Side-chain replacements in a minibinder against a VapC toxin

The starting design was a 66-residue helical minibinder, modelled with its second and third helices lying against a bacterial VapC family toxin from a type II toxin-antitoxin system.

Target sequence: MRYYLDTAPIIYTVETVVQFAPRVDAILARAGLVLITSEMARLECRVKPLRDGNATLLKDFDDYFANTIVELVSLTRDVIDRATEIRAQYNFKTPDSLHLAAAVQARCDVFLTNDLRLSRFTGLTIEVV

Starting binder sequence: NLTPEEKEDDEEMMAYLRQHLTPEQAEYFMGKFRRIREFYKRRGLSRAAAKQIFLNLITAVLAKMQ

Backbone model:
């Protein structure tokens, strides 16, 4: 099963957000999962550590992307065009539309997010943590 | 500083990798396994979960290699 990780599940794991990290950990440890995300998640994860000058946290995110993520989807024109269509149809915010577009482009089976509002999307299965 | 459980995991994992990969590839992925384990250990997260996450990754890699 191809699981696309939204930014929040990645933050919960890497920053060890106590109330969420064990749940995310249990989901990601299910047998047969392939972990996928995109350059959009990488962008979003790295903002806070860069702003704060937190080199350790920045390295922790970069290591997670290098070691745990099987595929990092590029924000190509095709992904951006699909995000435009998703935003037009669902009126999701642009970052969410890019994540969903990347997940569809990469043929993910499940989109893992903390945002229940994304459950309206019909392009793939939405799992909320 | 490996626990007995971690040492057993290393032995099992290396044996598995060597069945499917060249020595160089097996060492590369063994390094990745150890990094995933240390990532989870530092955060107080499950050793078993870290192992399964790596098994999922390597299974996908091996499937692509046929």
């Amino acid at each position: 099963m191809r699981y696309y990780l939204d930014t929040a599940p990645i933050i919960y794991t890497v920053e060890t957000v106590v109330q969420f990290a064990p749940r995310v950990d249990a989901i990601l440890a299910r047998a047969g999962l392939v972990l996928i995300t995109s350059e959009m998640a990488r962008l979003e994860c790295r903002v806070k550590p860069l702003r704060d000058g937190n080199a350790t946290l920045l390295k922790d995110f970069d290591d997670y992307f290098a070691n745990t993520i099987v595929e990092l989807v590029s924000l190509t024109r095709d992904v951006i065009d699909r995000a435009t269509e998703i935003r037009a149809q669902y009126n999701f915010k642009t970052p969410d539309s890019l994540h969903l577009a990347a997940a569809v482009q990469a043929r993910c089976d499940v989109f893992l997010t903390n945002d229940l509002r994304l459950s309206r999307f019909t392009g793939l299965t939405i799992e909320v943590v | 500083n490996l626990t007995p459980e971690e040492k057993e995991d290393d032995e099992e994992m290396m044996a598995y990798l060597r069945q499917h990969l060249t020595p160089e590839q097996a060492e590369y992925f063994m390094g990745k396994f150890r990094r995933i384990r240390e990532f989870y250990k530092r955060r107080g997260l499950s050793r078993a979960a870290a192992k399964q996450i790596f098994l999922n990754l390597i299974t996908a890699v091996l499937a692509k290699m046929q």

The second helix ran from the target's Asn67 toward its Val14 and Asp60, while the third covered the target's Leu28 to Val34 stretch and Val70. All structures and binding outcomes here were computed, not measured. Each trial made replacements in the template, meaning the best binder so far.

The first trial combined Ala49Asn and Asn56Phe in the third helix. Ala49 grazed the target's Asp25 and Ala29, while Asn56 hydrogen-bonded to the target backbone at Arg30 and Gly32. The variant was a far poorer predicted binder and could not be placed reliably. Phenylalanine cannot make those hydrogen bonds, a plausible cost, though Asn49 may have contributed.

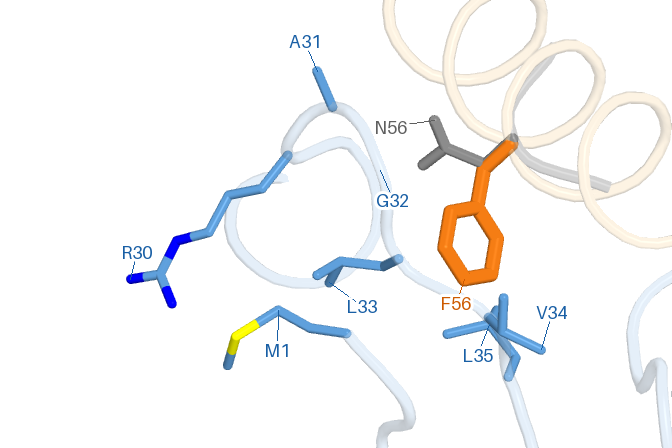
Asn56Phe, overlaid on the template's pose near target residues Arg30 to Leu35, with the old side chain gray, the new one orange and the target blue. Dashes in these pictures mark polar contacts in a single prediction; the description keeps to bonds found in a majority of the models.

Next came Phe39Tyr with Leu57Glu. Phe39, in the second helix, rested on the target's Thr13, Val14 and Tyr64, and Leu57, in the third, on its Thr68 and Val70. The pair was predicted to be severely damaging, and no dependable pose emerged. Either a hydroxyl or a carboxylate might be costly to bury against these largely nonpolar surfaces.

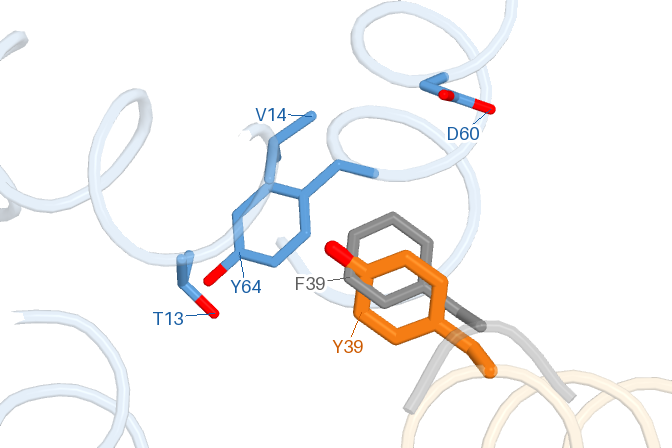
Phe39Tyr beside the target's Thr13, Val14, Asp60 and Tyr64.

The third trial made Leu45Ser, Ala49Trp, Ile53Val and Asn56Arg. Leu45, in the loop between the interface helices, skimmed the target's Asp25, as did Ala49. Ile53 lay on the target's Leu28 and Ala29, and Asn56 held the neighboring loop. Binding was predicted to be greatly impaired. With the pose uncertain, crowding by tryptophan or arginine was only one possible explanation.

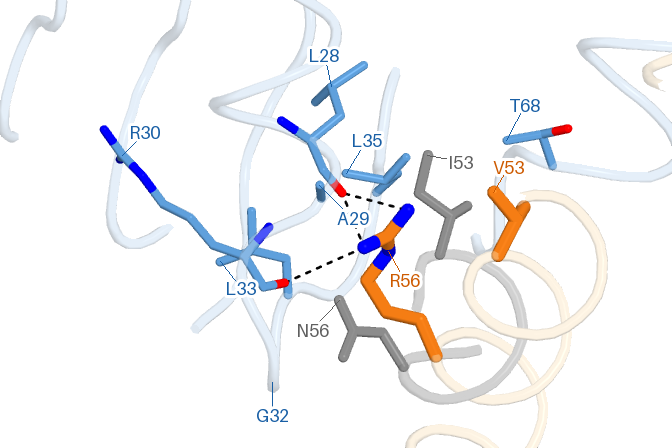
Asn56Arg and Ile53Val near the target's Leu28, Ala29, Arg30 and Gly32.

Arg43Leu was tried alone. This second-helix arginine formed a salt bridge with the target's Asp60 and a hydrogen bond to its Val14 backbone. The replacement was predicted to be strongly deleterious, leaving no credible complex. Leucine can supply neither polar interaction, which probably explains the loss.

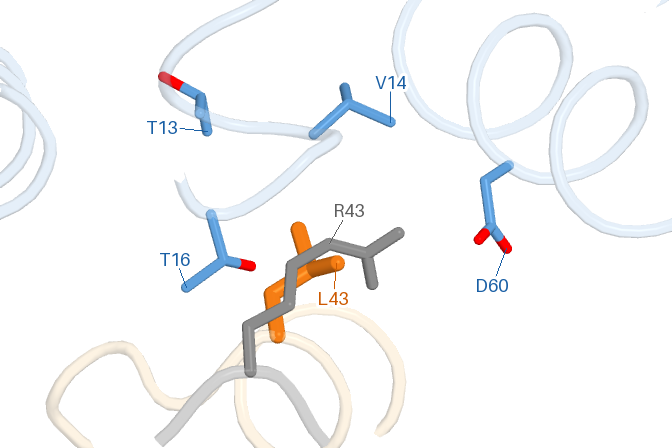
Arg43Leu with the target's Val14, Thr16 and Asp60.

The fifth trial paired Ser46Asn with Asn56His. Ser46, in the binder's loop, only brushed the target's Asp25, whereas Asn56 was bonded to the target backbone. The variant was predicted to bind much more weakly and had no settled pose. Histidine can donate hydrogen bonds, but its ring may not reproduce the amide's geometry; Asn46 could also have mattered.

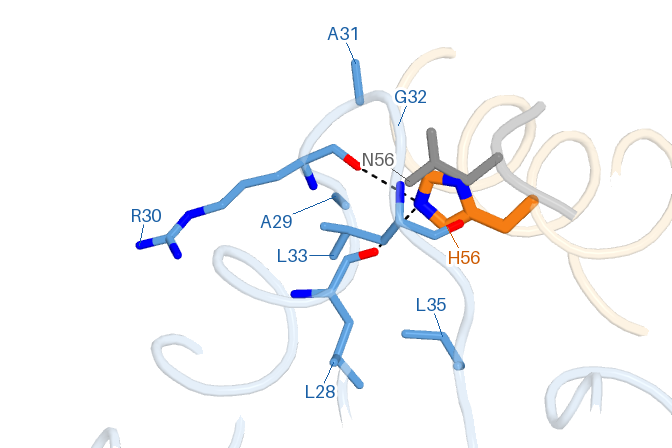
Asn56His beside the target's Arg30, Ala31, Gly32 and Leu33.

Ile36Asp and Leu57Val followed, altering the second helix's contact with the target's Asn67 and the third helix's with its Thr68 and Val70. This was a far poorer predicted binder. Asp36 made no lasting contact, Val57 reached only Thr68, and the binder's Lys32 and Arg35 lost hydrogen bonds to the target's Ala66 and Asn67. Shorter side chains, one of them charged, probably left this patch poorly covered.

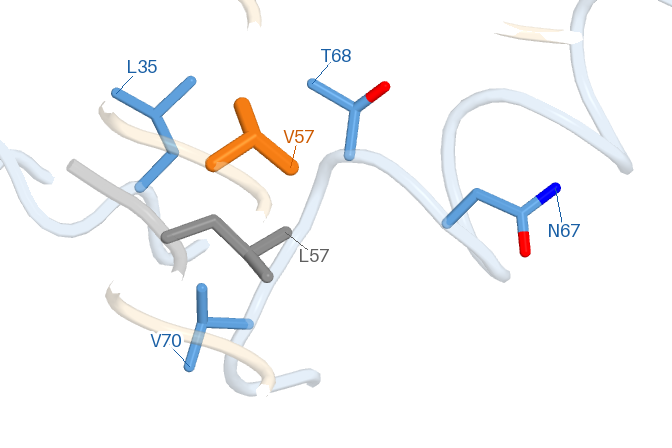
Leu57Val near the target's Asn67, Thr68 and Val70.

The seventh trial combined Lys32Thr, Leu45Gln, Ser46His and Asn56Phe. Lys32, in the second helix, bonded to the target's Ala66 backbone, Asn56 bonded to its Arg30 and Gly32, and the loop residues lay at the edge of its Asp25. The set was predicted to be highly damaging, with no trustworthy placement. Removing backbone hydrogen bonds from both helices was a plausible cause.

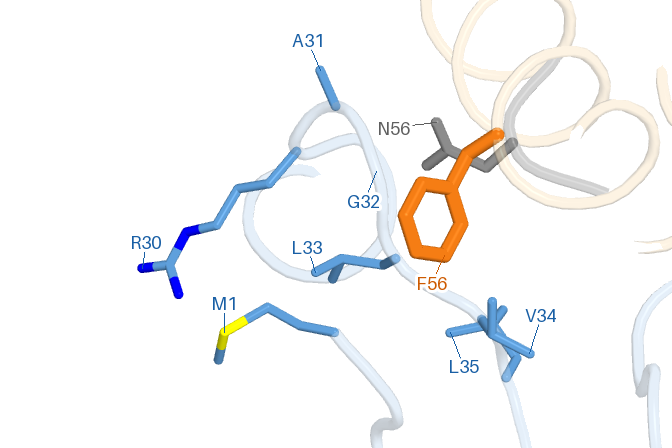
Asn56Phe from this combination, overlaid on the template's pose near the target's Arg30 to Leu35.

Phe39Met, Leu45Pro, Gln52Thr and Ala60Gly came next. Phe39 occupied the target's Val14 and Tyr64 patch, and Leu45 lay near its Asp25. In the third helix, Gln52 and Ala60 touched the target's Ala31 and Val34, respectively. Together they were predicted to impair binding sharply, and the pose was unresolved. Lost aromatic packing or the backbone effects of proline and glycine could each have been responsible.

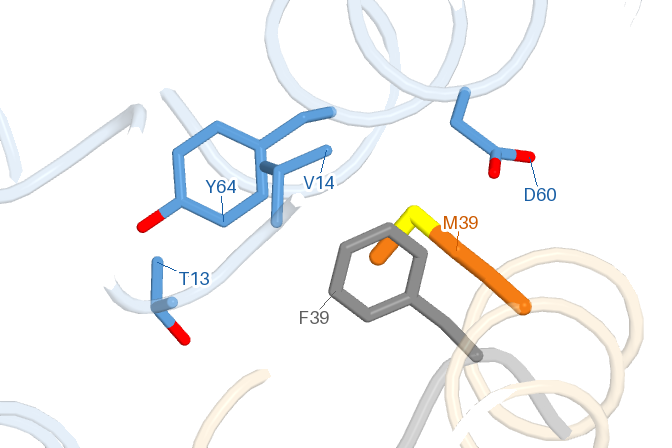
Phe39Met among the target's Thr13, Val14, Asp60 and Tyr64.

The ninth trial, Arg42Glu, changed a second-helix residue that formed a salt bridge with the target's Asp60. The variant was predicted to bind far more weakly and found no reliable pose. Repulsion between the two carboxylates was the likely reason.

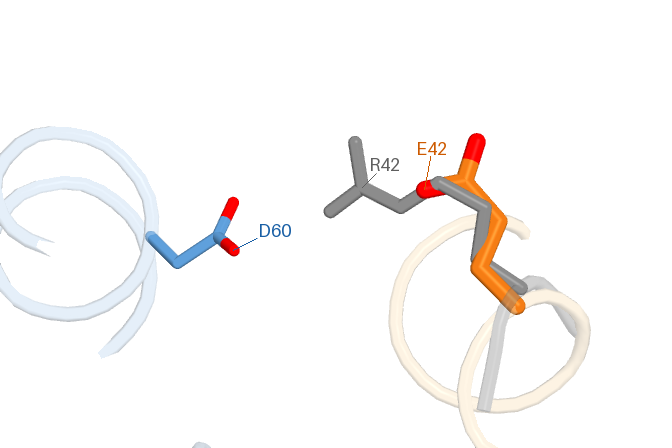
Arg42Glu, overlaid on the template's pose, beside the target's Asp60.

Gln52Met altered the side chain lying against the target's Ala31. It was predicted to be deleterious. Methionine kept that contact and also reached the target's Ala29, so the contacts did not explain the decline.

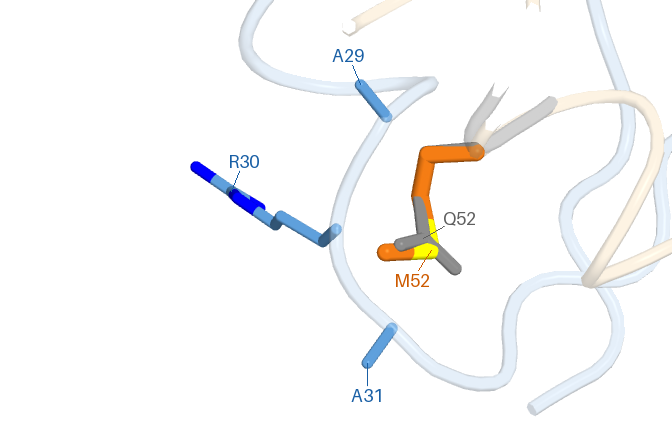
Gln52Met near the target's Ala29, Arg30 and Ala31.

Leu57Tyr replaced the leucine resting on the target's Thr68 and Val70. This was a better predicted binder and became the template. The ring spread across the target's Asn67 to Val70, and this broader coverage probably accounted for the gain. The binder's Lys32 took over from Arg35 in bonding to Asn67, and Asn56 added a hydrogen bond to the target's Leu28 backbone.

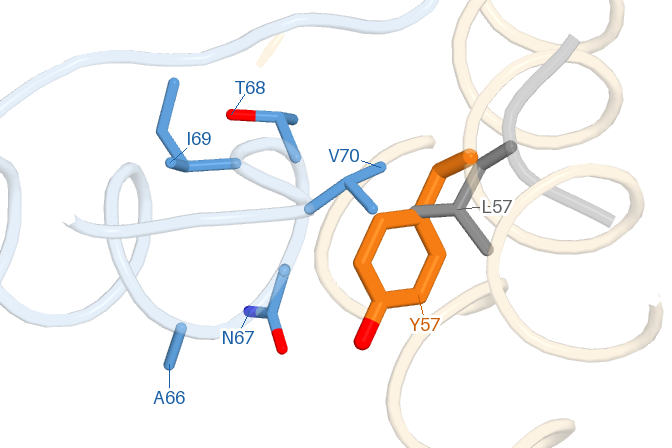
Leu57Tyr along the target's Ala66 to Val70.

The twelfth trial made Arg43Lys, Leu45Ile, Ala49Asn and Asn56Gly. Arg43 engaged the target's Val14, Thr16 and Asp60, Leu45 its Asp25, and Ala49, faintly, its Ala29. Asn56 bonded to the target's Leu28, Arg30 and Gly32. The combination was predicted to be very damaging. Ile45 and Asn49 maintained contact, but Lys43 kept only the salt bridge and Gly56 scarcely reached the target. The lost backbone hydrogen bonds seemed the likeliest cause.

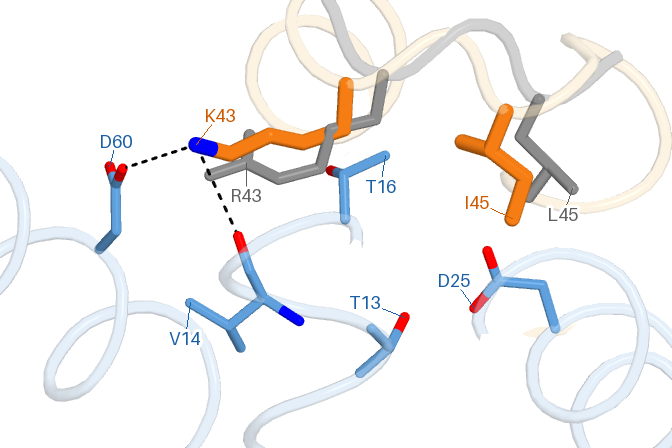
Arg43Lys and Leu45Ile near the target's Val14, Thr16, Asp25 and Asp60.

Leu45Arg and Ser46Ala then changed the binder's loop, where Leu45 leaned on the target's Asp25 and Ser46 had no stable partner. The pair was predicted to improve binding and was carried forward. Arg45 formed a salt bridge with Asp25 and hydrogen bonds to the target's Thr16 and Thr13 backbone, while the binder's Tyr40 settled against Thr13. Arginine appeared to suit this polar site, although Ala46, still without a partner, was not tested separately.

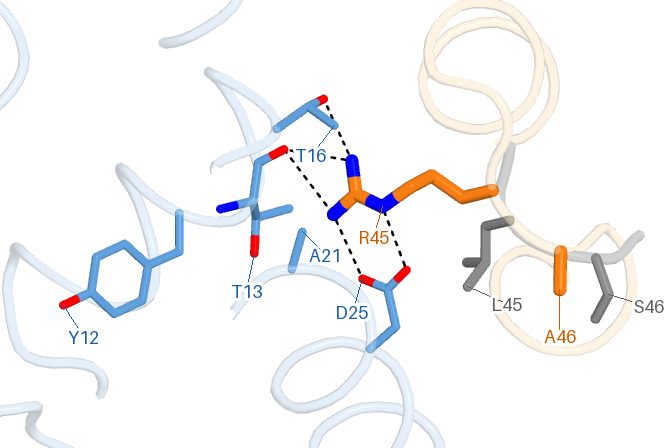
Leu45Arg and Ser46Ala near the target's Thr13, Thr16 and Asp25.

The fourteenth trial combined Lys32Glu, Arg43Lys, Arg45Lys and Ala60Gly. Lys32 bonded to the target's Ala66 and Asn67, the arginines paired with its Asp60 and Asp25, and Ala60 touched its Val34 and Val70. The variant was predicted to bind more weakly. Lys45 retained the Asp25 salt bridge, but Glu32 lost the Ala66 bond, and Lys43 and Gly60 made only marginal contact. These losses may have added up.

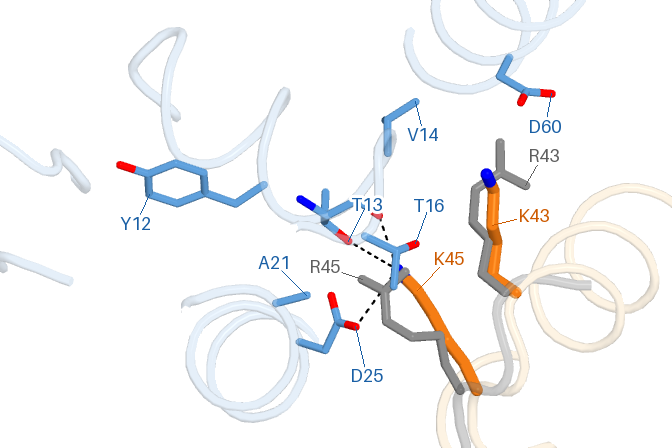
Arg45Lys and Arg43Lys with the target's Thr13, Val14, Asp25 and Asp60.

Arg42Lys revisited the salt bridge to the target's Asp60. It was predicted to be neutral, and the template was kept. Lysine made only glancing contact with Asp60. Taken with the glutamate result, this suggested that compatible charge mattered more here than a close ion pair.

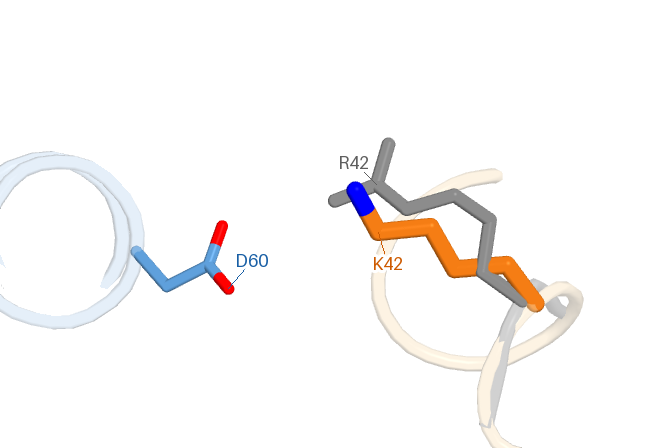
Arg42Lys beside the target's Asp60.

Tyr40Leu and Phe54Glu came together. Tyr40, in the second helix, lay on the target's Thr13, and Phe54, in the third, grazed its Asn67. The result was a much poorer predicted binder. Neither new residue held a contact, and the binder's Ile36, Arg45 and Ile53 lost some packing. The aromatic rings may have helped hold the binder's helices in position.

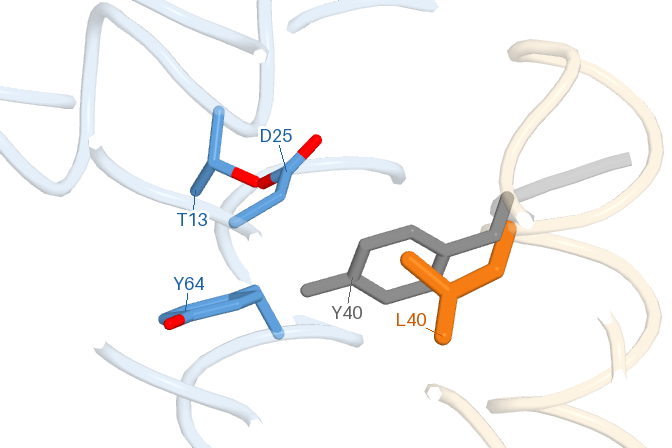
Tyr40Leu near the target's Thr13, Asp25 and Tyr64.

The seventeenth trial made Asp10Ser, Ile36Val, Ala49Val and Lys64Met. Asp10, in the first helix, had no regular target contact. Ile36 touched the target's Asn67 and Thr68, while Ala49 and Lys64 just reached its Ala29 and Val70, respectively. The set was predicted to be advantageous and became the template. Val49 now rested on the target's Asp25 and Ala29, Val36 kept only Asn67, and the binder's Ile53 reached Thr68. Ser10 and Met64 added no contacts. A snugger third helix was a plausible reason, but no single replacement could be credited.

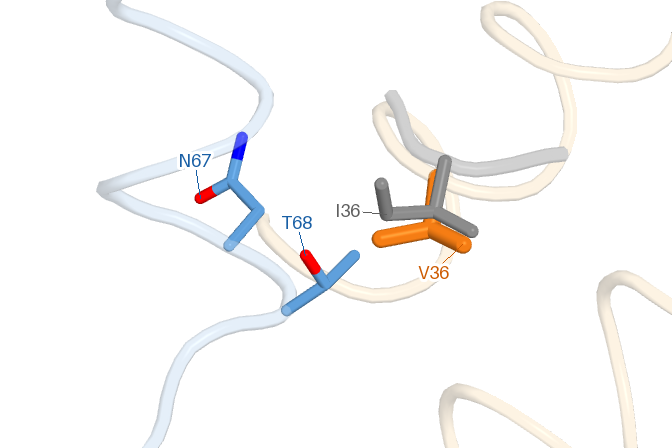
Ile36Val beside the target's Asn67 and Thr68.

Ile53Pro changed the third-helix residue spanning the target's Leu28, Ala29 and Thr68. It was predicted to be severely deleterious. Proline touched only Ala29, and the binder's Val49 lost its contact there. Besides covering less surface, proline probably distorted the helix.

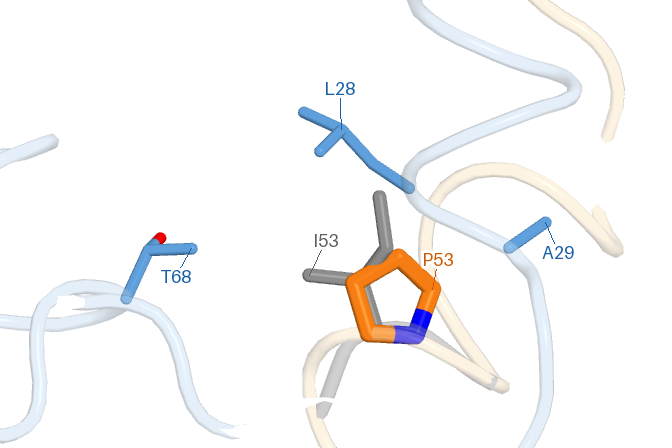
Ile53Pro with the target's Leu28, Ala29 and Thr68.

The best design was therefore that of the seventeenth trial, carrying Asp10Ser, Ile36Val, Leu45Arg, Ser46Ala, Ala49Val, Leu57Tyr and Lys64Met. It was a far better predicted binder than the start, with a confidently modelled interface.

Final binder sequence: NLTPEEKEDSEEMMAYLRQHLTPEQAEYFMGKFRRVREFYKRRGRARAVAKQIFLNYITAVLAMMQ

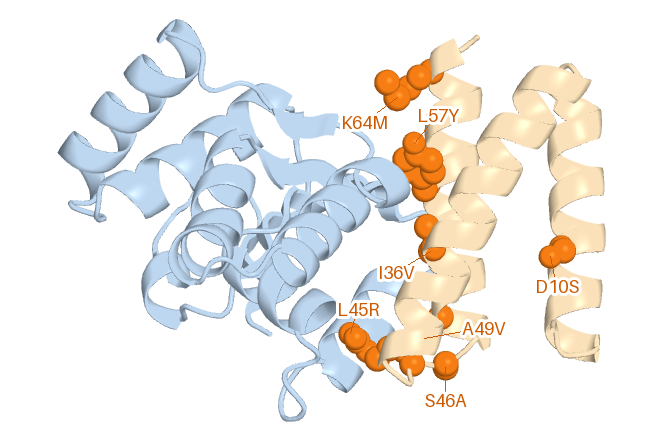
The final complex, with the target pale blue, the binder pale orange and side chains that differ from the start as orange spheres.

For this target, the predictions favored positive charge facing its Asp60 and Asp25: arginine at binder positions 43 and 45, where it also bonded to the target backbone, and arginine or lysine at 42. They favored tyrosine at 57 across the target's Asn67 to Val70. With less direct evidence, they supported aromatic Phe39 and Tyr40 over the target's Thr13, Val14 and Tyr64 patch, and aliphatic Val36, Val49, Ile53 and Ala60 on the binder's helices. The binder's Lys32 and Asn56 supplied further backbone hydrogen bonds, and every variant lacking Asn56 fared far worse, though it was never replaced alone. The predictions disfavored an acid at 42, leucine at 43, methionine at 52 and proline at 53, along with combinations that put acids on the packing surfaces or gave up hydrogen bonds to the target's backbone.